The target is the bacterial ATP-dependent DNA helicase RuvB.

Target sequence: MITVSIKDEYAEILSNFGNLESAIDLALKRYTIEQITTKIAGLKQKNLNYQNKYKTDYFTFCQKIQQDETFINYIETKVEKLWEIDLSDWEFSYQGIIDWTVKLQTILLV

Starting nanobody, numbered sequentially rather than by an antibody scheme: QVQLVESGGGLVQPGGSLRLSCAASGFTVSNYLITWVRQAPGKGPEWIAVIYRVRARIRTDSTKGRFTISRDNAKNTLYLQMTSLKPEDTALYYCAKFDAGRKEFDYRGPGTQVTVSS

Here is the predicted structure of the unmutated complex.
């Protein structure tokens, strides 16, 4: 458990809506859900942007770069010379969606 | 703690060969995008080779066919095999690890000097 200070103005106003501790807990939960949801939406948009850039989904892309040298030569010359940087970011985004969704599920049960 | 330590540099005559090593600790090299960079005096850094997952690529045309990147996962070490060395290959060679979350290279080694001259 950690302790933080809050501004007196917030404490006074929030106390009008019921128990201060309960009001703060609800506000924290609501804010946390909002932040996680926004993060997931951003990661989903990044995943969609890569799908559009490379004309394939993440798993198909990973399969092709392991198996198909002609595909790699195409993307290096026609799509993105630094495609490995994109792949690293794409993989991070894809795994990030999963990880943050688990965090969201956890906070919804609190 | 994350570390990258390069070795294998030195003075070599034109046409010679060197094998550079990049020994990593604090992380598993096979899980990350890692690159070899060289920096010659008075020039900006030049990204010469990359390895990520099962793919290894030489990035610069001037070194294609002469340089090969490889990885030994058991030793947690990357290698840069250089052949047919030329005076213009003279540079500080270092490896760098990419952090996907920050979208930047977060750790690099101090480098190993390669000098190609008669």
């Amino acid at each position: 458990m950690i302790t933080v200070s809050i501004k007196d103005e917030y404490a006074e106003i929030l106390s009008n809506f019921g128990n201060l501790e309960s009001a703060i807990d609800l506000a924290l939960k609501r804010y946390t859900i909002e932040q996680i949801t926004t993060k997931i939406a951003g990661l989903k948009q990044k995943n969609l942007n890569y799908q559009n850039k490379y004309k394939t989904d993440y798993f198909t892309f990973c399969q092709k770069i392991q198996q198909d040298e002609t595909f790699i030569n195409y993307i290096e010359t026609k799509v993105e010379k630094l495609w490995e940087i994109d792949l690293s970011d794409w993989e991070f985004s894809y795994q990030g969606i999963i990880d943050w969704t688990v965090k969201l599920q956890t906070i919804l049960l609190v | 703690q994350v570390q990258l330590v390069e070795s294998g540099g030195g003075l070599v005559q034109p046409g010679g060969s060197l094998r550079l090593s990049c020994a990593a600790s604090g992380f598993t090299v096979s899980n990350y995008l890692i690159t070899w960079v060289r920096q010659a005096p008075g020039k900006g850094p030049e990204w010469i080779a990359v390895i990520y997952r099962v793919r290894a690529r030489i990035r610069t045309d001037s070194t294609k066919g002469r340089f090969t990147i490889s990885r030994d996962n058991a030793k947690n070490t990357l290698y840069l095999q250089m052949t047919s060395l030329k005076p213009e290959d003279t540079a500080l060679y270092y490896c760098a690890k990419f952090d996907a979350g920050r979208k930047e290279f977060d750790y690099r080694g101090p480098g190993t000097q390669v000098t190609v001259s008669s």

All the structures and binding outcomes here are computer predictions, not measurements.

Q: What's the verdict on L33K, in the nanobody's CDR1?

A: Unfavourable, with weaker predicted binding. In the parent sequence, L33 rests against the target's E84 and I85, while the lysine mutant has no reliable modelled pose. A positive charge beside E84 looks attractive, but leucine's branched, nonpolar shape probably suits the patch around I85 better.

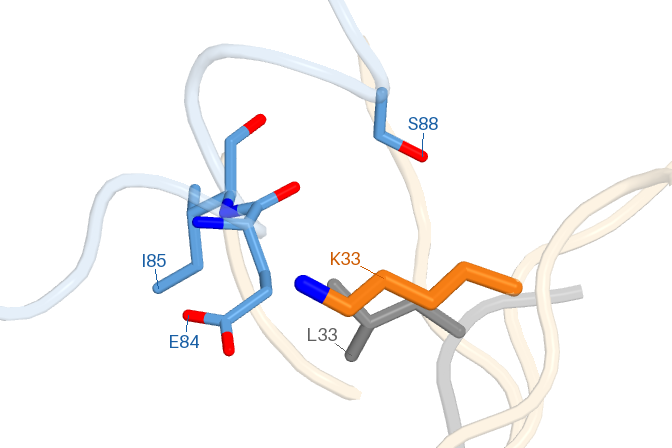
L33K beside target E84, I85 and S88, with the old side chain in gray, the new one in orange and target residues in blue. Here and below, any dashes link polar atoms that lie close in one sampled model; the text goes by what most predictions agree on, which may be fewer bonds.

Q: Would the CDR3 mutant A100Y bind better or worse than the parent sequence?

A: Worse, according to the prediction. Alanine's methyl group sits against the target's S88 and F92, and with tyrosine the nanobody cannot be placed with confidence. An aromatic ring could in principle stack on F92, but there may be too little room for one.

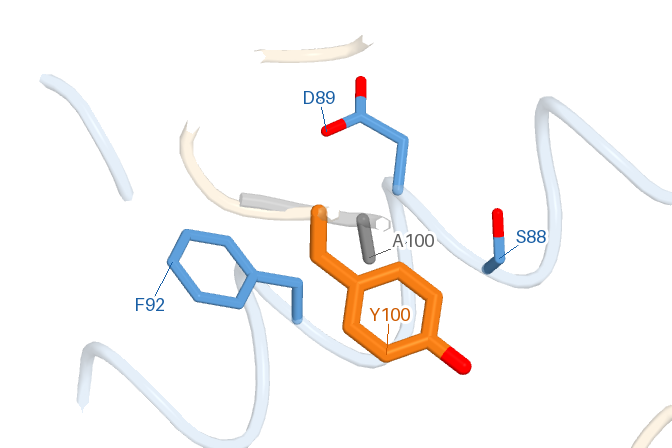
A100Y with target residues S88, D89 and F92.

Q: Would Y52F, in CDR2, make binding weaker or stronger?

A: Probably neither, as the predictions are roughly equal. Y52 lies against the target's L87 and S88 and hydrogen bonds to E91. Phenylalanine keeps the packing but lacks the hydroxyl for that bond, which suggests the bond contributes little. The binder's R57 also loses its salt bridge to target E69. The parent sequence stays as it is.

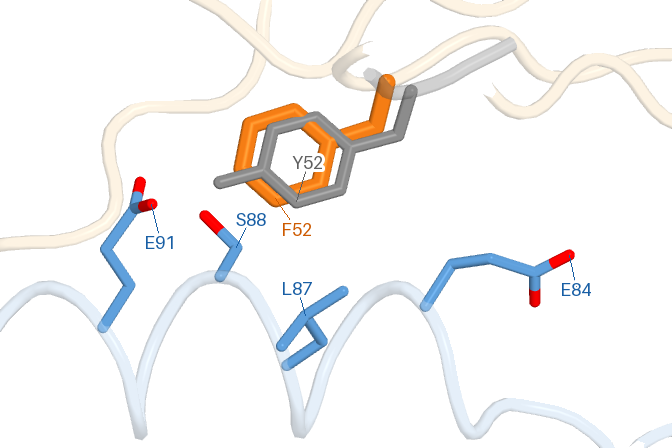
Y52F among target residues E84, L87, S88 and E91.

Q: What would you expect from A100E?

A: Expect weaker binding. Where alanine fits against the target's S88 and F92, glutamate leaves the complex without a dependable pose. Its extra length may crowd the site, and its negative charge could be repelled by the target's nearby D89.

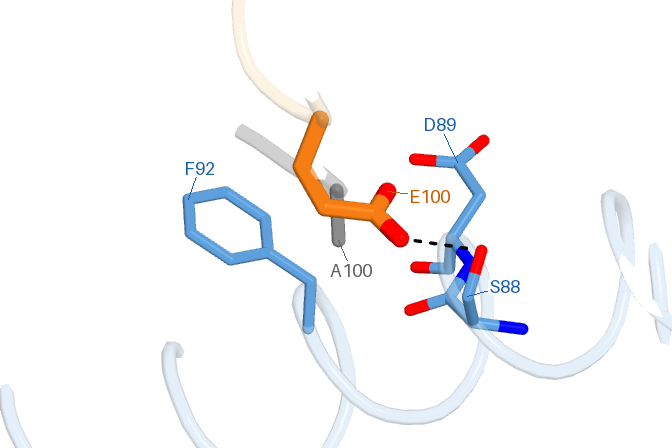
A100E next to target S88, D89 and F92.

Q: How does a CDR3 mutant combining A100P, G101S and K103G compare with the parent sequence?

A: It is predicted to bind about as well. Proline keeps alanine's contact with target F92 but not with S88, and S101 settles against F92, which glycine only grazes. G103 gives up lysine's packing and salt bridge with target D89, while the binder's R53 gains packing against target E91.

Gains and losses may cancel here, though the separate effects are unknown. None of these changes is carried forward.

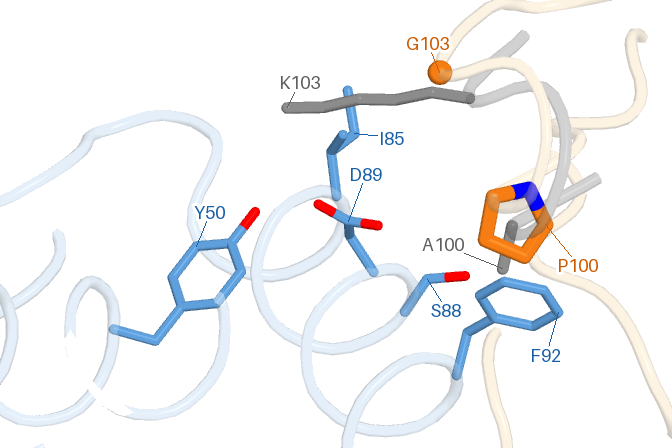
A100P and K103G with the target's Y50, I85, S88, D89 and F92.

Q: What's the verdict on L33R?

A: Unfavourable: predicted binding weakens. Leucine's fit against target E84 and I85 gives way to an uncertain pose, just as with lysine. Both results suggest that a neighbouring acid is not enough to make a long, charged side chain welcome at this packing position.

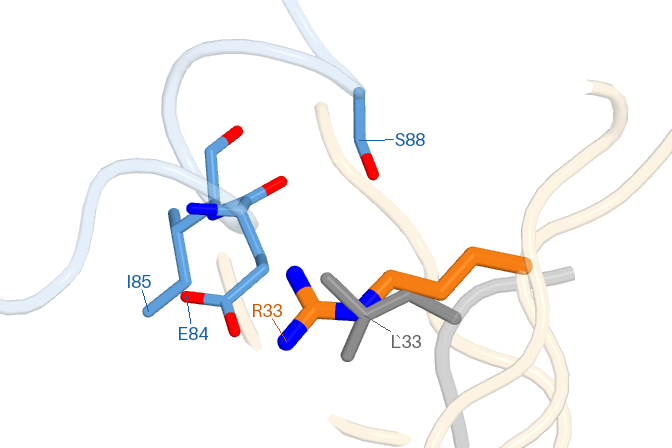
L33R alongside target E84, I85 and S88.

Q: Would R55K, in CDR2, bind better or worse than the parent sequence?

A: Neither; it is modelled as about the same. R55 forms a salt bridge with target E69, hydrogen bonds to the backbone of I65, and lies against I65, I72 and W83. Lysine keeps both polar interactions and packs against Q66, I72 and W83. Either residue seems to supply what is useful here, a long hydrocarbon stem with a positive tip. The parent sequence retains arginine.

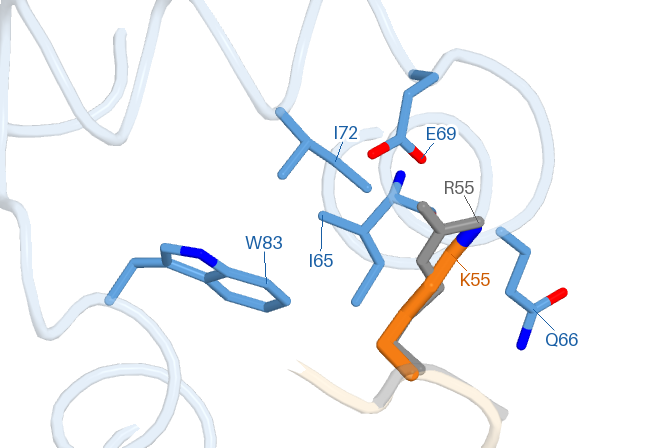
R55K with target residues I65, Q66, E69, I72 and W83.

Q: Would L33K, G101M and K103R together make binding weaker or stronger?

A: Weaker, most likely, going by the prediction. In the parent sequence, L33 contacts target E84 and I85, G101 brushes target F92, and K103 pairs with target D89. The mutant's pose is too uncertain to show what replaces these contacts. L33K is unfavourable alone and could account for the result, so we learn little about the two CDR3 changes.

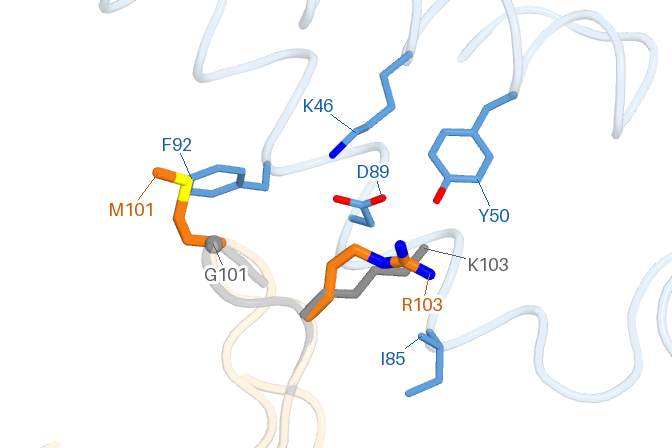
K103R and G101M, laid onto the parent sequence's pose, with target K46, Y50, I85, D89 and F92.

Q: What would you expect if V50R were applied to the binder's CDR2?

A: Binding is expected to weaken. Valine packs against the target's E84, and although arginine might seem a natural partner for that acid, no convincing bound arrangement emerges. It may be too large for the space, or too near the binder's R59, which already pairs with E84.

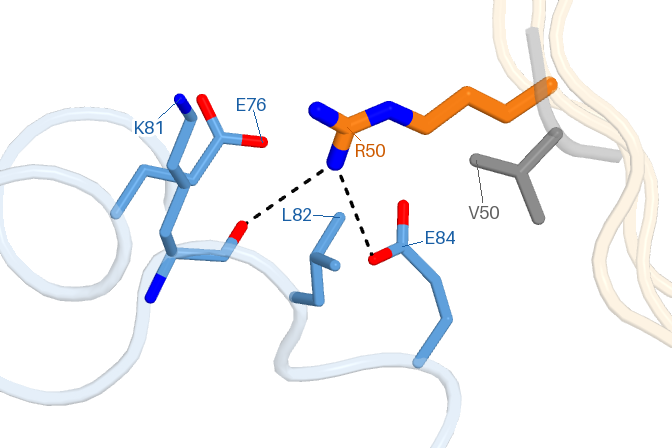
V50R near target E76, K81, L82 and E84.

Q: How does the CDR3 mutant D99G bind compared with the parent sequence?

A: Much the same, in the model. D99 has no consistent contact with the target, and glycine only skims target S88. The binder's K103 gains a hydrogen bond to target Y50, packing against I85 and a salt bridge with D86.

Meanwhile, the binder's R57 and R59 lose their salt bridges to target E69 and E76 respectively, and its F98 leaves target S88. Glycine's flexibility may redistribute contacts without a net benefit, and the change is not kept.

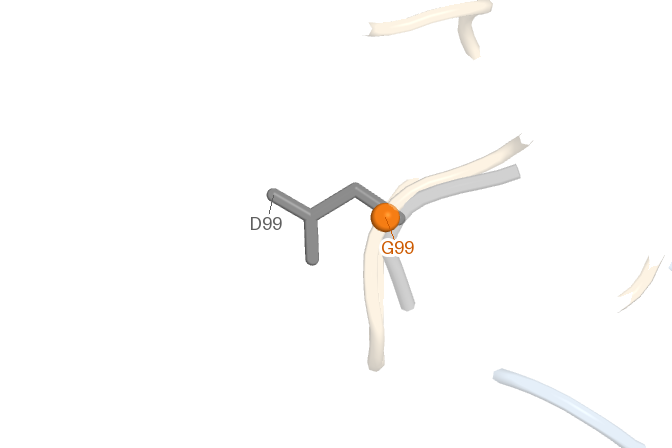
D99G, with no target residue close enough to be drawn.

Q: What's the verdict on A100W?

A: Unfavourable, with weaker computed binding. Tryptophan replaces the small alanine against target S88 and F92, and no trustworthy pose results. Tyrosine, glutamate and tryptophan all fare worse here, while compact proline is tolerated in a combined mutant, so limited space is the simplest reading.

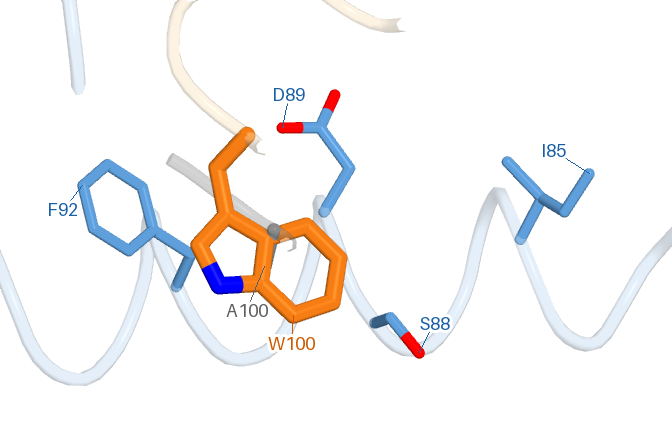
A100W with target I85, S88, D89 and F92.

Q: Would F98Y, in CDR3, bind better or worse than the parent sequence?

A: Better, the model predicts. Phenylalanine lies against the target's I85 and S88. Tyrosine keeps both contacts and also reaches D89, packing against it and forming a hydrogen bond. The likely advantage is a hydroxyl offered to an acid from a ring that already fits.

The gain comes despite lost salt bridges from binder R57 to target E69 and from binder K103 to target D89, and lost packing between binder A100 and target S88. F98Y joins the parent sequence.

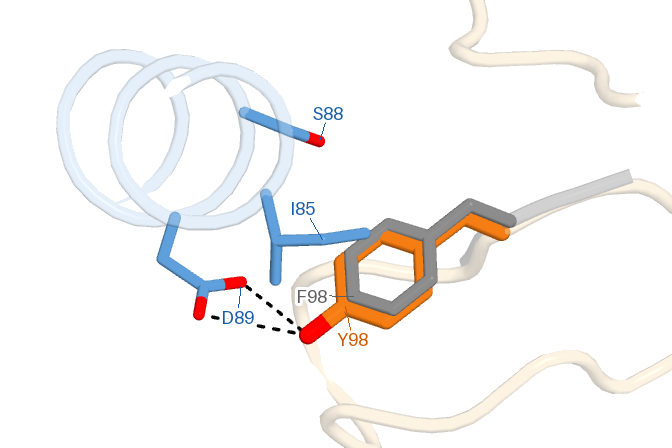
F98Y beside target I85, S88 and D89.

Q: Would R59Y, in CDR2, bind more weakly or more strongly than this new parent sequence?

A: Probably neither; predicted binding is roughly equal. R59 forms salt bridges with target E76 and E84 and a hydrogen bond to the backbone of K81. Tyrosine trades these for packing against L82.

The binder's R57 moves off target W83, packs against E76 and takes over the bond to K81, which may explain why the lost charge costs so little. R59Y is not carried forward.

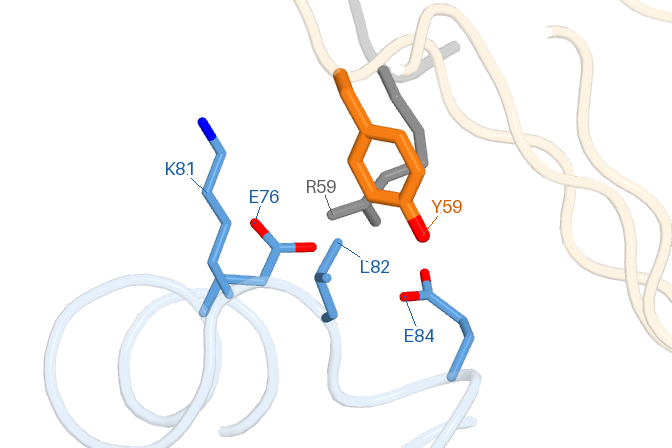
R59Y with target residues E76, K81, L82 and E84.

Q: What would you expect from Y52N?

A: Expect stronger binding, probably. Tyrosine packs against target L87 and S88 and hydrogen bonds to E91, whereas the smaller asparagine makes only glancing contact with E84 and L87. Its own contacts do not explain the gain.

Nearby, the binder's R53 gains a hydrogen bond to target Y58 and its V54 gains packing against target C62 and I65, although in CDR3 its K103 slips off target D89. Removing the ring may let CDR2 settle more closely, which would fit the neutral result of keeping a ring in Y52F. The parent sequence now carries Y52N and F98Y.

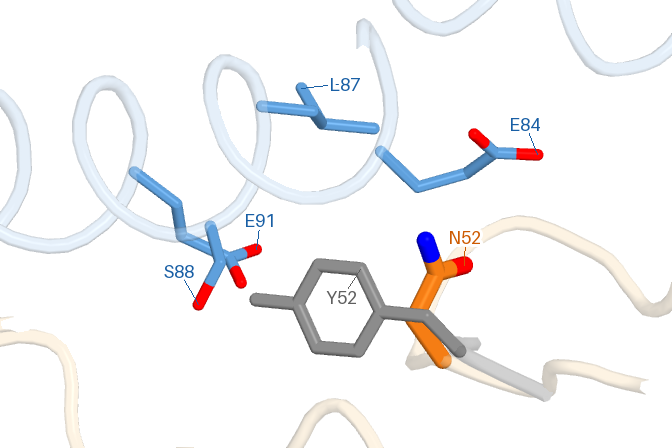
Y52N among target E84, L87, S88 and E91.

Q: How does the CDR1 mutant I34M compare with the parent sequence?

A: It is predicted to bind just about as the parent does. Neither isoleucine nor methionine makes lasting contact with the target, so this swap of nonpolar side chains seems to leave the interface alone. The parent sequence is unchanged.

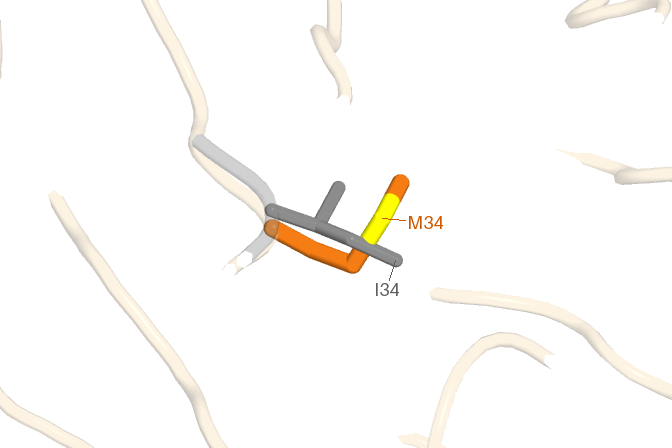
I34M, with no target residue near enough to show.

Q: What's the verdict on R59K?

A: Neutral, with predicted binding essentially unchanged. Lysine preserves arginine's salt bridges with target E76 and E84 and its bond to the K81 backbone. It adds packing against L82 and a hydrogen bond from its own backbone to K81.

Elsewhere, binder R55 gains a bond to the backbone of target Q66, and binder V54 leaves target C62. Binder R57 exchanges its contacts with target W83 and E84 for a salt bridge to E69 and a hydrogen bond to N73. Lysine appears to do much the same job as arginine, and the parent sequence stays.

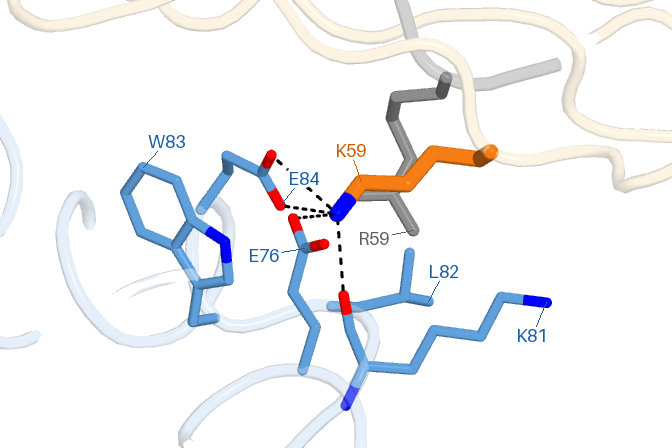
R59K with target E76, K81, L82, W83 and E84.

Q: Would a mutant combining I34M, V54L and R59K bind better or worse than the parent sequence?

A: Better, by prediction. M34, like isoleucine, stays out of steady contact with the target. In CDR2, V54 touches target C62, I65 and Q66, while the longer leucine touches C62 and Q66. K59 maintains the links to target E76, E84 and K81 and adds packing against L82.

Binder R55 gains packing against target W83, and binder R57 again shifts from target W83 and E84 to E69 and N73. Since I34M and R59K are each neutral alone, a better fit from leucine is plausible. However, V54L is not tried by itself, and the gain may need the combination. All three changes are kept.

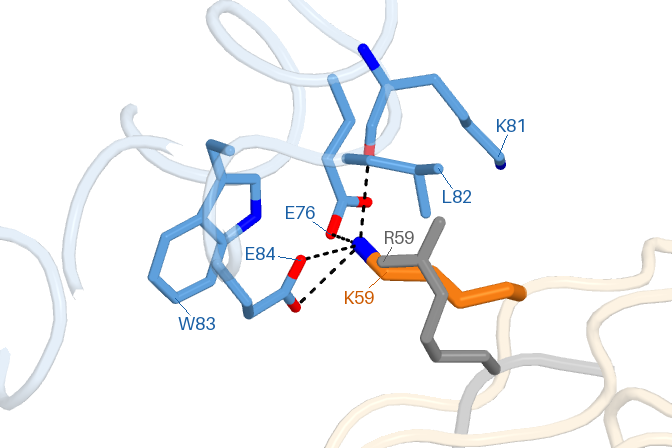
R59K in the combined mutant, with target E76, K81, L82, W83 and E84.

The best design overall carries I34M, Y52N, V54L, R59K and F98Y. Its predicted binding is far better than the starting nanobody's, and its modelled interface is moderately confident.

Final sequence: QVQLVESGGGLVQPGGSLRLSCAASGFTVSNYLMTWVRQAPGKGPEWIAVINRLRARIKTDSTKGRFTISRDNAKNTLYLQMTSLKPEDTALYYCAKYDAGRKEFDYRGPGTQVTVSS

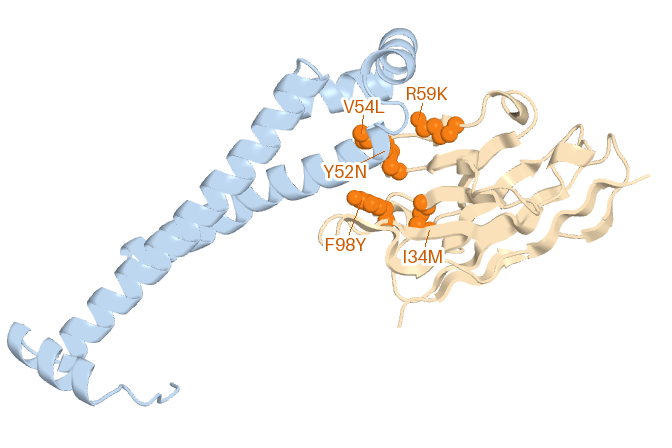
The whole final complex, with the target in pale blue, the binder in pale orange and the side chains that differ from the start as orange spheres.

For this target, the predictions favour positive CDR2 side chains that reach its glutamates: R53 to target E91, R55 to E69, R57 to E69 and E76, and K59 to E76 and E84. Lysine and arginine serve about equally at binder positions 55 and 59, and 59 also tolerates tyrosine. In the same loop, asparagine is favoured over tyrosine at 52, with a nonpolar residue at 54 against target C62 and Q66.

They also favour nonpolar packing around the target's L82, E84 and I85, supplied by the binder's L33, W47, V50 and F105. At binder position 98, tyrosine combines that packing with a hydrogen bond to target D89, and position 100 does best with a compact residue against target F92.

The changes to avoid, on these predictions, are lysine or arginine at binder position 33, arginine at 50, and large aromatics or glutamate at 100. Even on this acidic surface, positive charge appears to be a poor substitute for a nonpolar side chain that already fits.